# Mutating a nanobody against a DUF349 domain

The target is a DUF349 domain-containing protein from Nitriliruptor sp.

Target sequence: MADQTMPGGGVPDWVVADRAVSRLQELLEQLPRTRALPDLDALLAQAGADRSLLADERARKLLDEALRDRPLSRLEEVRVLRTEVELLTVEVGVLEERLTDPSLATADRAVLQARLRRIRGRWEQLADQL

Starting nanobody, numbered sequentially: QVQLQESGGGLVQAGGSLRLSCAASGSVTNIKQGGWYRQAPGKQREFVAISGGGISYYAGSVKGRFTISRDNAKNTVYLQMNSLEPEDTAVYYCNVYHNGEDYWGQGTQVTVSA

The predicted pose of the binder on its target:
Amino acid sequence: MADQTMPGGGVPDWVVADRAVSRLQELLEQLPRTRALPDLDALLAQAGADRSLLADERARKLLDEALRDRPLSRLEEVRVLRTEVELLTVEVGVLEERLTDPSLATADRAVLQARLRRIRGRWEQLADQL
Amino acid sequence: QVQLQESGGGLVQAGGSLRLSCAASGSVTNIKQGGWYRQAPGKQREFVAISGGGISYYAGSVKGRFTISRDNAKNTVYLQMNSLEPEDTAVYYCNVYHNGEDYWGQGTQVTVSA
């Protein structure tokens, strides 16, 4: 859910995000599966986006799947680990912001809180490896 | 264990700036996820910003106005608050997640007058 996008601009924010996610998917599909992902900022720029795209769950899922589907050199292992920690940091922030919304249904709040706990634990495990 | 102490709050006119500091002791060199939250009277605690893994994420209401940063040599997390609005009035808390536990400071009051 991307309801945290800023208003304004000529093209609606959901259209901008949708185009960027589609572009990101195309870029990831074109990369050889035997290679690590390029630098995160470079990849996002090629998709016509910046790190704000990481607020979109679809983008995070695409990147997470691409990270898991590739063999790695030792140097790439460190870079991938850093990227995963970055993705999890954004997800924590997105969930924390959503939990601020007083109109959030009670059942949805409980689901998000459980997810937040699991993600913070995973974040810490990965960050310990850096 | 981690102990956190916020400072830098105060009274400022709308449009002004403040820089909050959060000094950490204990496992500061291992602070992996740090953030800022705020709570206005009668409201739930609200997420403001988080920093971890070389990236920062901001609540929509403060994006573009606030900047979270860290100085590892001083074991300190900062929140630079620019273009302050009366709606930013709150007690600001820093938070560190470490070893499965949330640590919170005592808070520092920020009051933005019209």

All structures and binding outcomes here are computed predictions, not measurements.

## G53E/I55Y/Y57H/Y97F

What do these CDR2 and CDR3 mutations do? They are predicted to weaken binding greatly, leaving no reliable placement. The starting binder's Ile55 rests against target Arg51, Glu86, Thr89 and Val90, while its Tyr57 covers Val90, Gly93 and Val94 and hydrogen-bonds to Glu97. Disturbing both may loosen CDR2 from this helix.

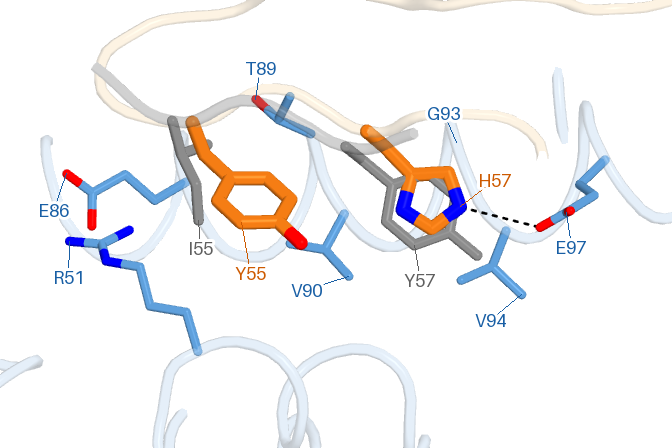
Y57H and I55Y near target Arg51, Val90 and Glu97, with old side chains gray, new ones orange and target residues blue. Here and below, any dashes link polar atoms that lie close in one sampled model; the discussion ignores those that don't recur across predictions.

## V28I/Y57A/H98Y/G100S

What about mutating all three loops? Predicted binding is much weaker, with no dependable pose. Alanine has neither the ring nor the hydroxyl of binder Tyr57, a plausible cause, though serine might also disturb binder Gly100's backbone hydrogen bond to target Glu124.

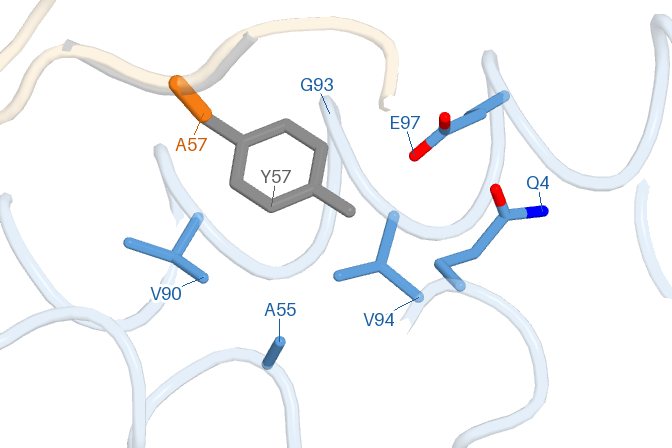
Y57A beside target Val90, Gly93, Val94 and Glu97.

## I55T/Y97P/H98D/N99K

How does threonine in CDR2 fare alongside a rewritten CDR3? Predicted binding is improved, making this the running best. Binder Thr55 gives up target Val90 but hydrogen-bonds to Arg51, so a small polar group may suit this charged edge. Binder Pro97 meets target Trp123 and Glu124 where tyrosine met Arg120 and Glu124. The gain comes despite lost CDR3 backbone bonds to Glu124 and binder Asp98 sitting near the like-charged target Asp128.

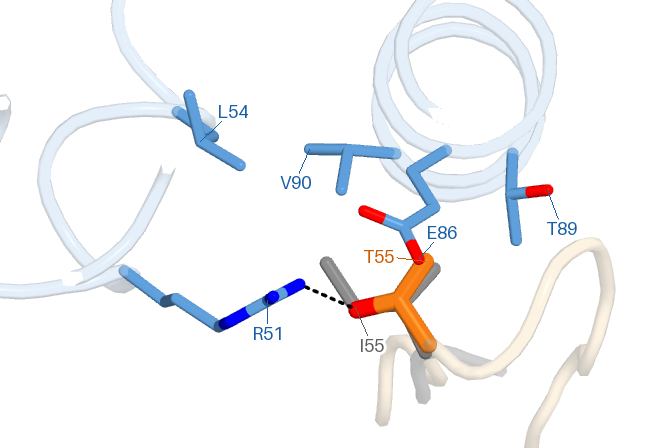
I55T among target Arg51, Glu86, Thr89 and Val90.

## K32R/Q33L

What follows from changing two CDR1 neighbors? The pair is predicted to strengthen binding and is carried forward. Binder Arg32 keeps lysine's contact with target Ala127 and reaches Leu130, hydrogen-bonding to its backbone. Binder Leu33, like glutamine, lies against target Trp123 and Ala127, and adds Glu124. Longer reach and a better hydrophobic match could both contribute.

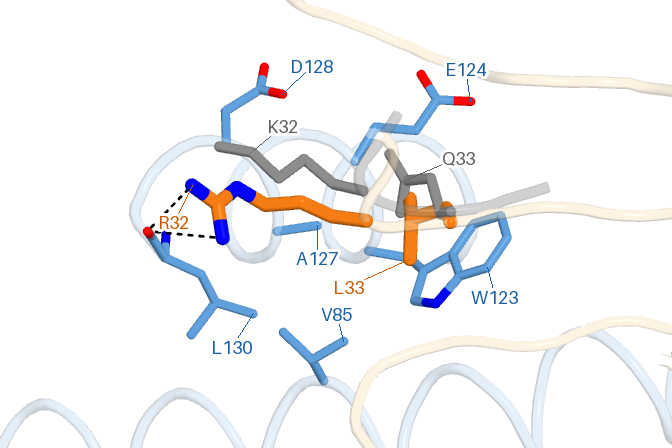
Q33L and K32R near target Trp123, Ala127 and Leu130.

## R32G/G54K/T55H/Y57I

And if CDR1 and CDR2 change together? This step is predicted to be strongly deleterious, and the binder cannot be placed reliably. Glycine removes the binder side chain that reached target Leu130, while isoleucine cannot make binder Tyr57's hydrogen bond to target Glu97. Either loss could matter.

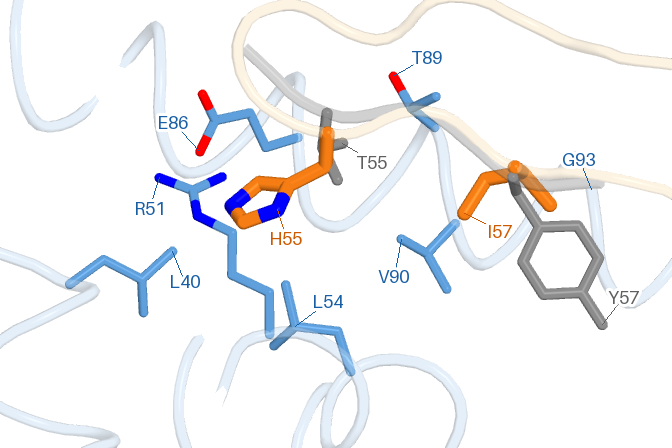
Y57I and T55H near target Arg51, Glu86 and Val90.

## Y58R/A59K/K99N/D102R

Does a more positive binder suit this target? Here predicted binding is sharply reduced, and the pose shifts. Binder Asp102 formed a salt bridge with target Arg120; arginine instead puts like charges together, a likely penalty. Binder Asn99 also loses lysine's backbone bond to target Asp128, although binder Lys59 gains contact with target Glu97.

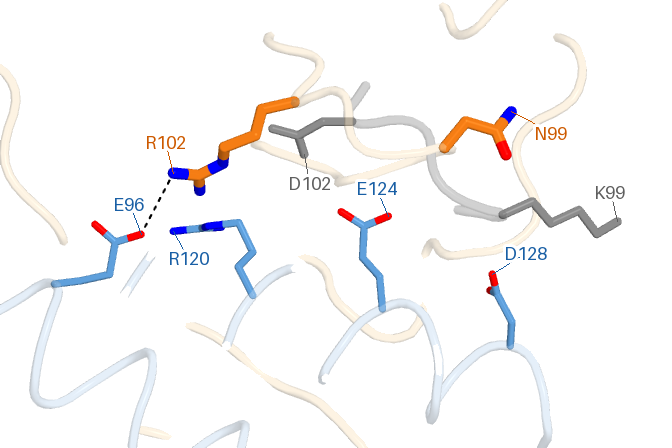
D102R and K99N near target Arg120, Glu124 and Asp128.

## G52Y/Y57M/Y58L/A59G

What happens when the CDR2 tyrosines are rearranged? Predicted binding is far weaker, and the binder docks differently. Its Tyr52 meets target Val80, and its Met57 lies against Thr83, Glu84 and Leu87, away from Tyr57's patch. Added bulk at 52 and the missing ring at 57 may both disfavor the earlier fit.

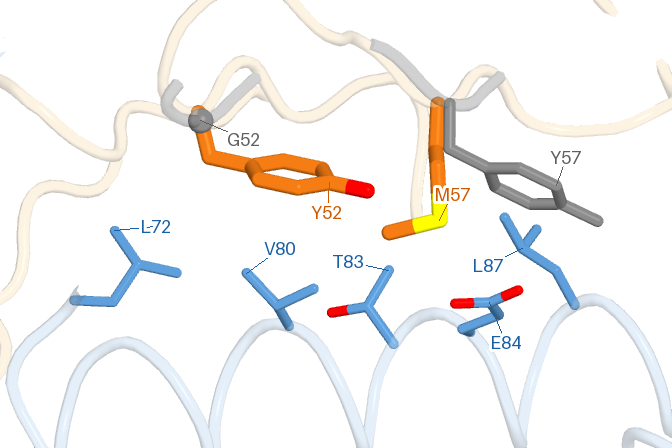
Y57M and G52Y with target Val80, Thr83, Glu84 and Leu87.

## S51G/G54Y/Y58R/N95Y

How are tyrosines at 54 and 95 received? The step is predicted to weaken binding severely, with no trustworthy pose. In the running best, Gly54 hydrogen-bonds through its backbone to target Glu86, and Asn95 bonds to target Arg120. Large rings could crowd both sites.

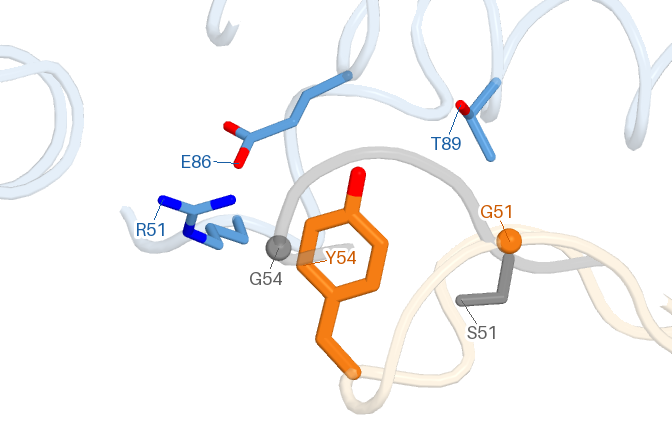
G54Y and S51G near target Arg51, Glu86 and Thr89.

## L33Q/G34A/T55I/Y57A

What do two reversions and two alanines bring? Predicted binding is greatly reduced, and placement becomes uncertain. Binder Gln33 and Ile55 were compatible with the starting pose, so suspicion falls more on the alanines, especially the one replacing binder Tyr57 over target Val90, Gly93 and Val94.

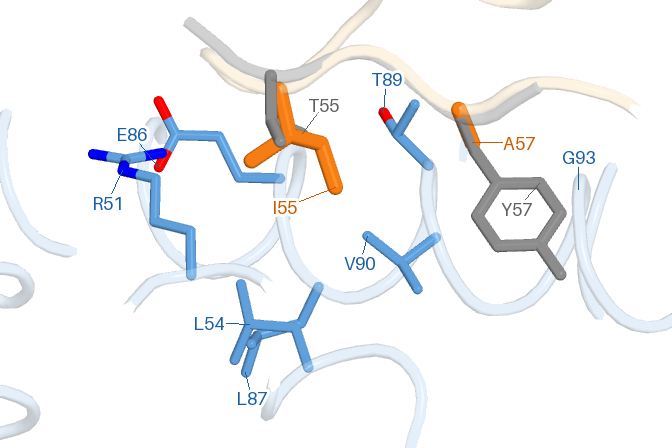
Y57A and T55I near target Glu86, Thr89 and Val90.

## G52L/G53R/Y58I/D98Q

Is there room for long side chains at 52 and 53? The combination is predicted to be highly deleterious. Where the glycines only grazed the target, binder Leu52 now meets target Val85, Trp123 and Ala127, and binder Arg53 bonds to target Leu130's backbone. But binder Gly54 loses its bond to target Glu86, suggesting that the new contacts displace the loop.

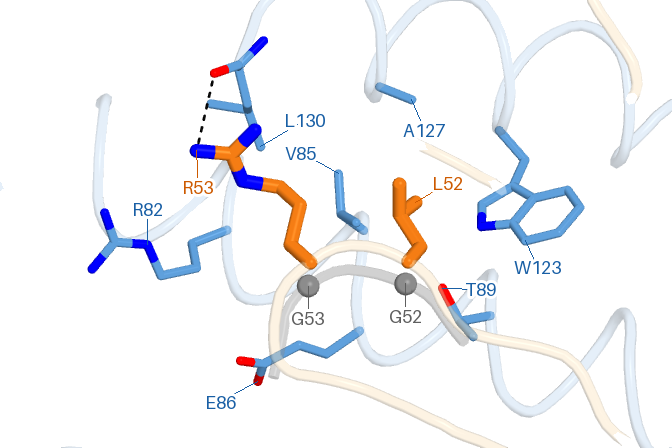
G52L and G53R near target Val85, Trp123 and Leu130.

## G54T/Y57G/Y58S/G100R

What about trimming both CDR2 tyrosines while replacing two glycines? Predicted binding is much weaker, and no convincing pose emerges. Binder Tyr58 only brushed target Glu97, so stripping the well-seated binder Tyr57 probably costs more. Threonine may also strain the binder's turn at 54.

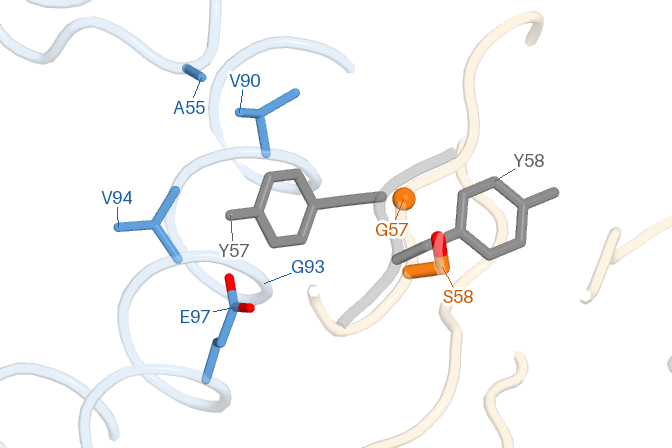
Y57G and Y58S near target Val90, Val94 and Glu97.

## I50Y/G54Y/A59Y/N95D

How do three tyrosines and an aspartate fare? They are predicted to weaken binding substantially, leaving the pose unresolved. Binder Ile50 fitted against target Val92 and Trp123, where a ring may be too large. Binder Asp95 could in principle pair with target Arg120, but any benefit is hidden.

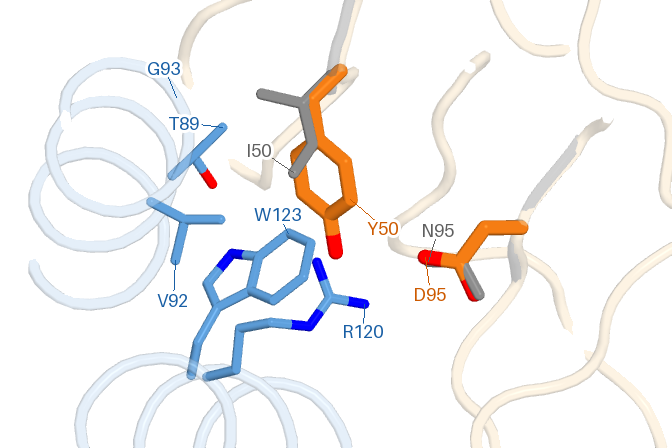
I50Y and N95D near target Val92, Arg120 and Trp123.

## L33F/G53I/D98N/D102Y

What comes of trading both CDR3 aspartates and enlarging 33 and 53? Predicted binding is markedly reduced, with a shifted pose. Binder Phe33 adds contact with target Val85, binder Ile53 reaches target Leu130, and binder Tyr102 replaces the salt bridge with hydrogen bonds to target Arg120 and Glu124. However, binder Gly54 and Asn95 lose their bonds to target Glu86 and Arg120, which may outweigh those gains.

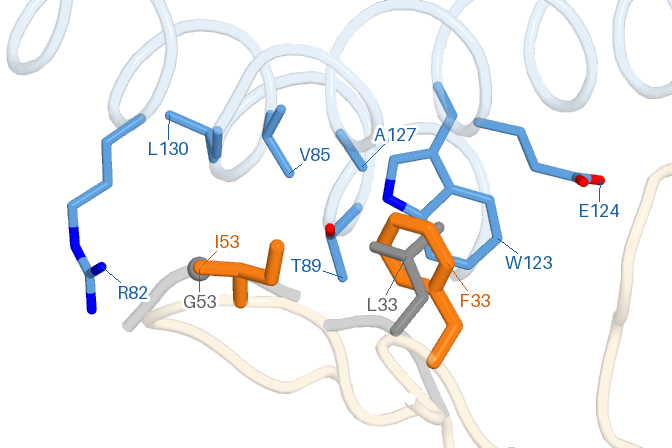
L33F and G53I near target Val85, Trp123 and Leu130.

## V28I/G52S/S56G/P97W

What do small CDR2 changes and a CDR3 tryptophan achieve? Predicted binding is stronger, and this becomes the running best. Binder Ser52 hydrogen-bonds to target Thr89 and touches Trp123, while binder Gly56 gains a backbone bond to target Glu86. Binder Trp97 extends proline's contacts to target Arg120, plausibly helped by its broad ring. Binder Arg32 leaves target Ala127 and Leu130 for Trp123 and salt bridges with Glu124 and Asp128. Binder Ile28 stays off the interface, and no mutation can be credited alone.

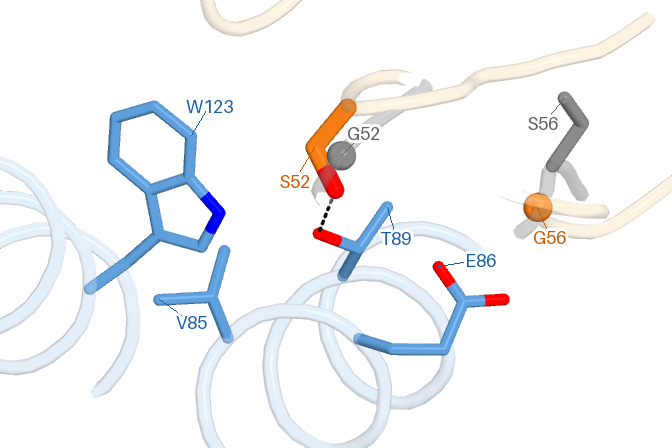
G52S and S56G near target Glu86, Thr89 and Trp123.

## Y57M/D102M

Can methionine serve at these two positions? The pair is predicted to be very deleterious, with no reliable pose. Methionine offers hydrophobic surface, but supplies neither binder Tyr57's hydroxyl for target Glu97 nor binder Asp102's charge for target Arg120, which may explain the result.

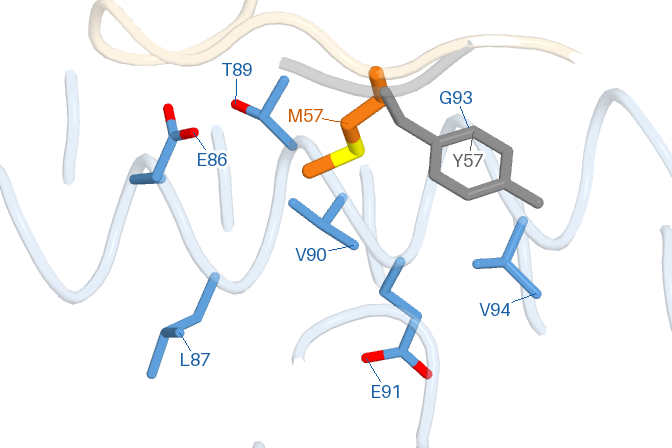
Y57M beside target Val90, Gly93 and Val94.

## G56S/Y57N/A59N/D102E

How do polar replacements compare? Predicted binding is far weaker, and the binder finds no settled position. Binder Glu102 preserves the charge, and Ser56 was tolerated earlier. The likelier problem is binder Asn57, which can hydrogen-bond but is too small to cover target Val90 and Val94 as tyrosine does.

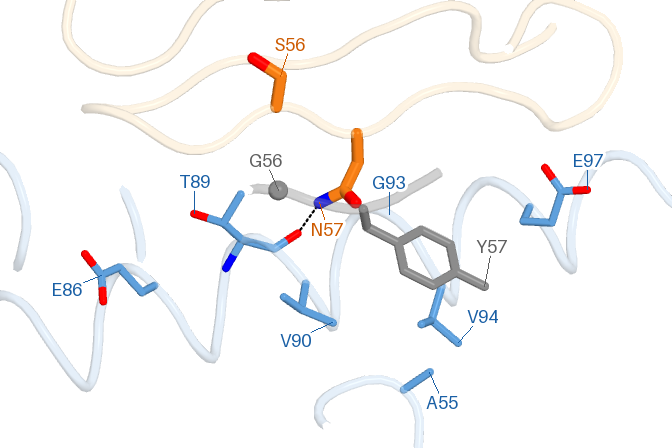
Y57N and G56S near target Glu86, Val94 and Glu97.

## R32Y/I50L

What about an aromatic at 32 and an isomer at 50? These mutations are predicted to weaken binding greatly, leaving no credible pose. Tyrosine cannot form binder Arg32's salt bridges with target Glu124 and Asp128, although leucine's different branching might also spoil binder Ile50's fit against target Val92.

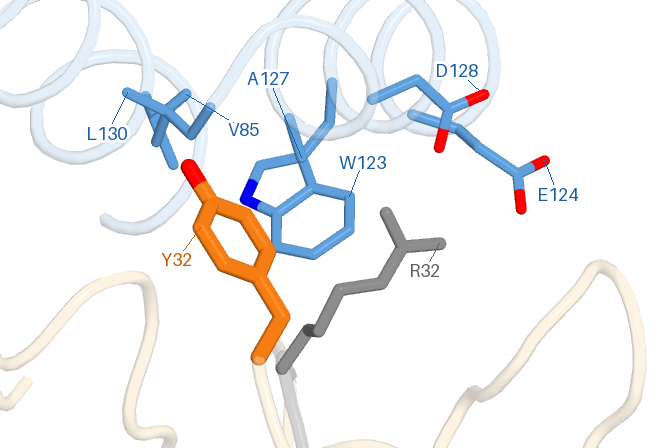
R32Y near target Trp123, Glu124 and Asp128.

## What the target wants from a binder

The best design overall combines I55T/Y97P/H98D/N99K, K32R/Q33L and V28I/G52S/S56G/P97W. Its predicted binding is much stronger than the starting nanobody's, with a confidently modelled interface.

Final sequence: QVQLQESGGGLVQAGGSLRLSCAASGSITNIRLGGWYRQAPGKQREFVAISSGGTGYYAGSVKGRFTISRDNAKNTVYLQMNSLEPEDTAVYYCNVWDKGEDYWGQGTQVTVSA

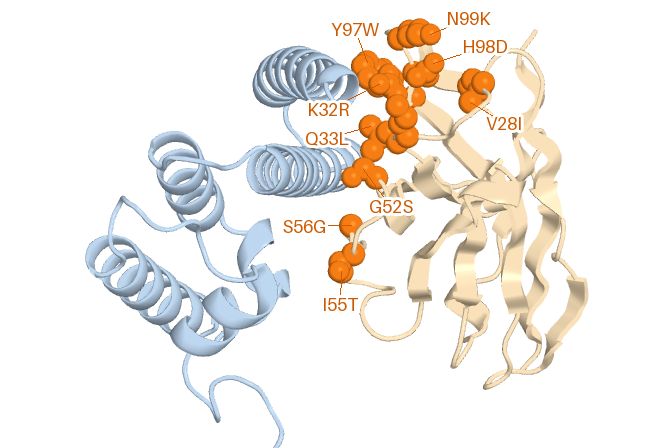
The final complex, target pale blue and binder pale orange, with side chains that differ from the start as orange spheres.

The predictions favor a binder that spans two target helices. Along the first, binder Tyr57 offers a ring to target Val90, Gly93 and Val94 and a hydroxyl to Glu97. Every step replacing it weakens predicted binding, though none changes it alone. Binder Phe47 and Ile50 add hydrophobic contact around target Val92 and Gly93, and binder Tyr37 hydrogen-bonds to target Glu96. Small CDR2 residues complete the fit: binder Ser52 bonds to target Thr89, Thr55 to Arg51, and Gly56's backbone to Glu86.

Along the second helix, the predictions favor hydrophobic binder residues, Leu33 and Trp97, against target Trp123, flanked by complementary charges: binder Arg32 for target Glu124 and Asp128, and binder Asp102 for target Arg120. They disfavor combinations that put bulk at binder positions 52 to 54, replace Tyr57, or remove those charges. Extra contacts appear to be worth little when they push the binder off this arrangement.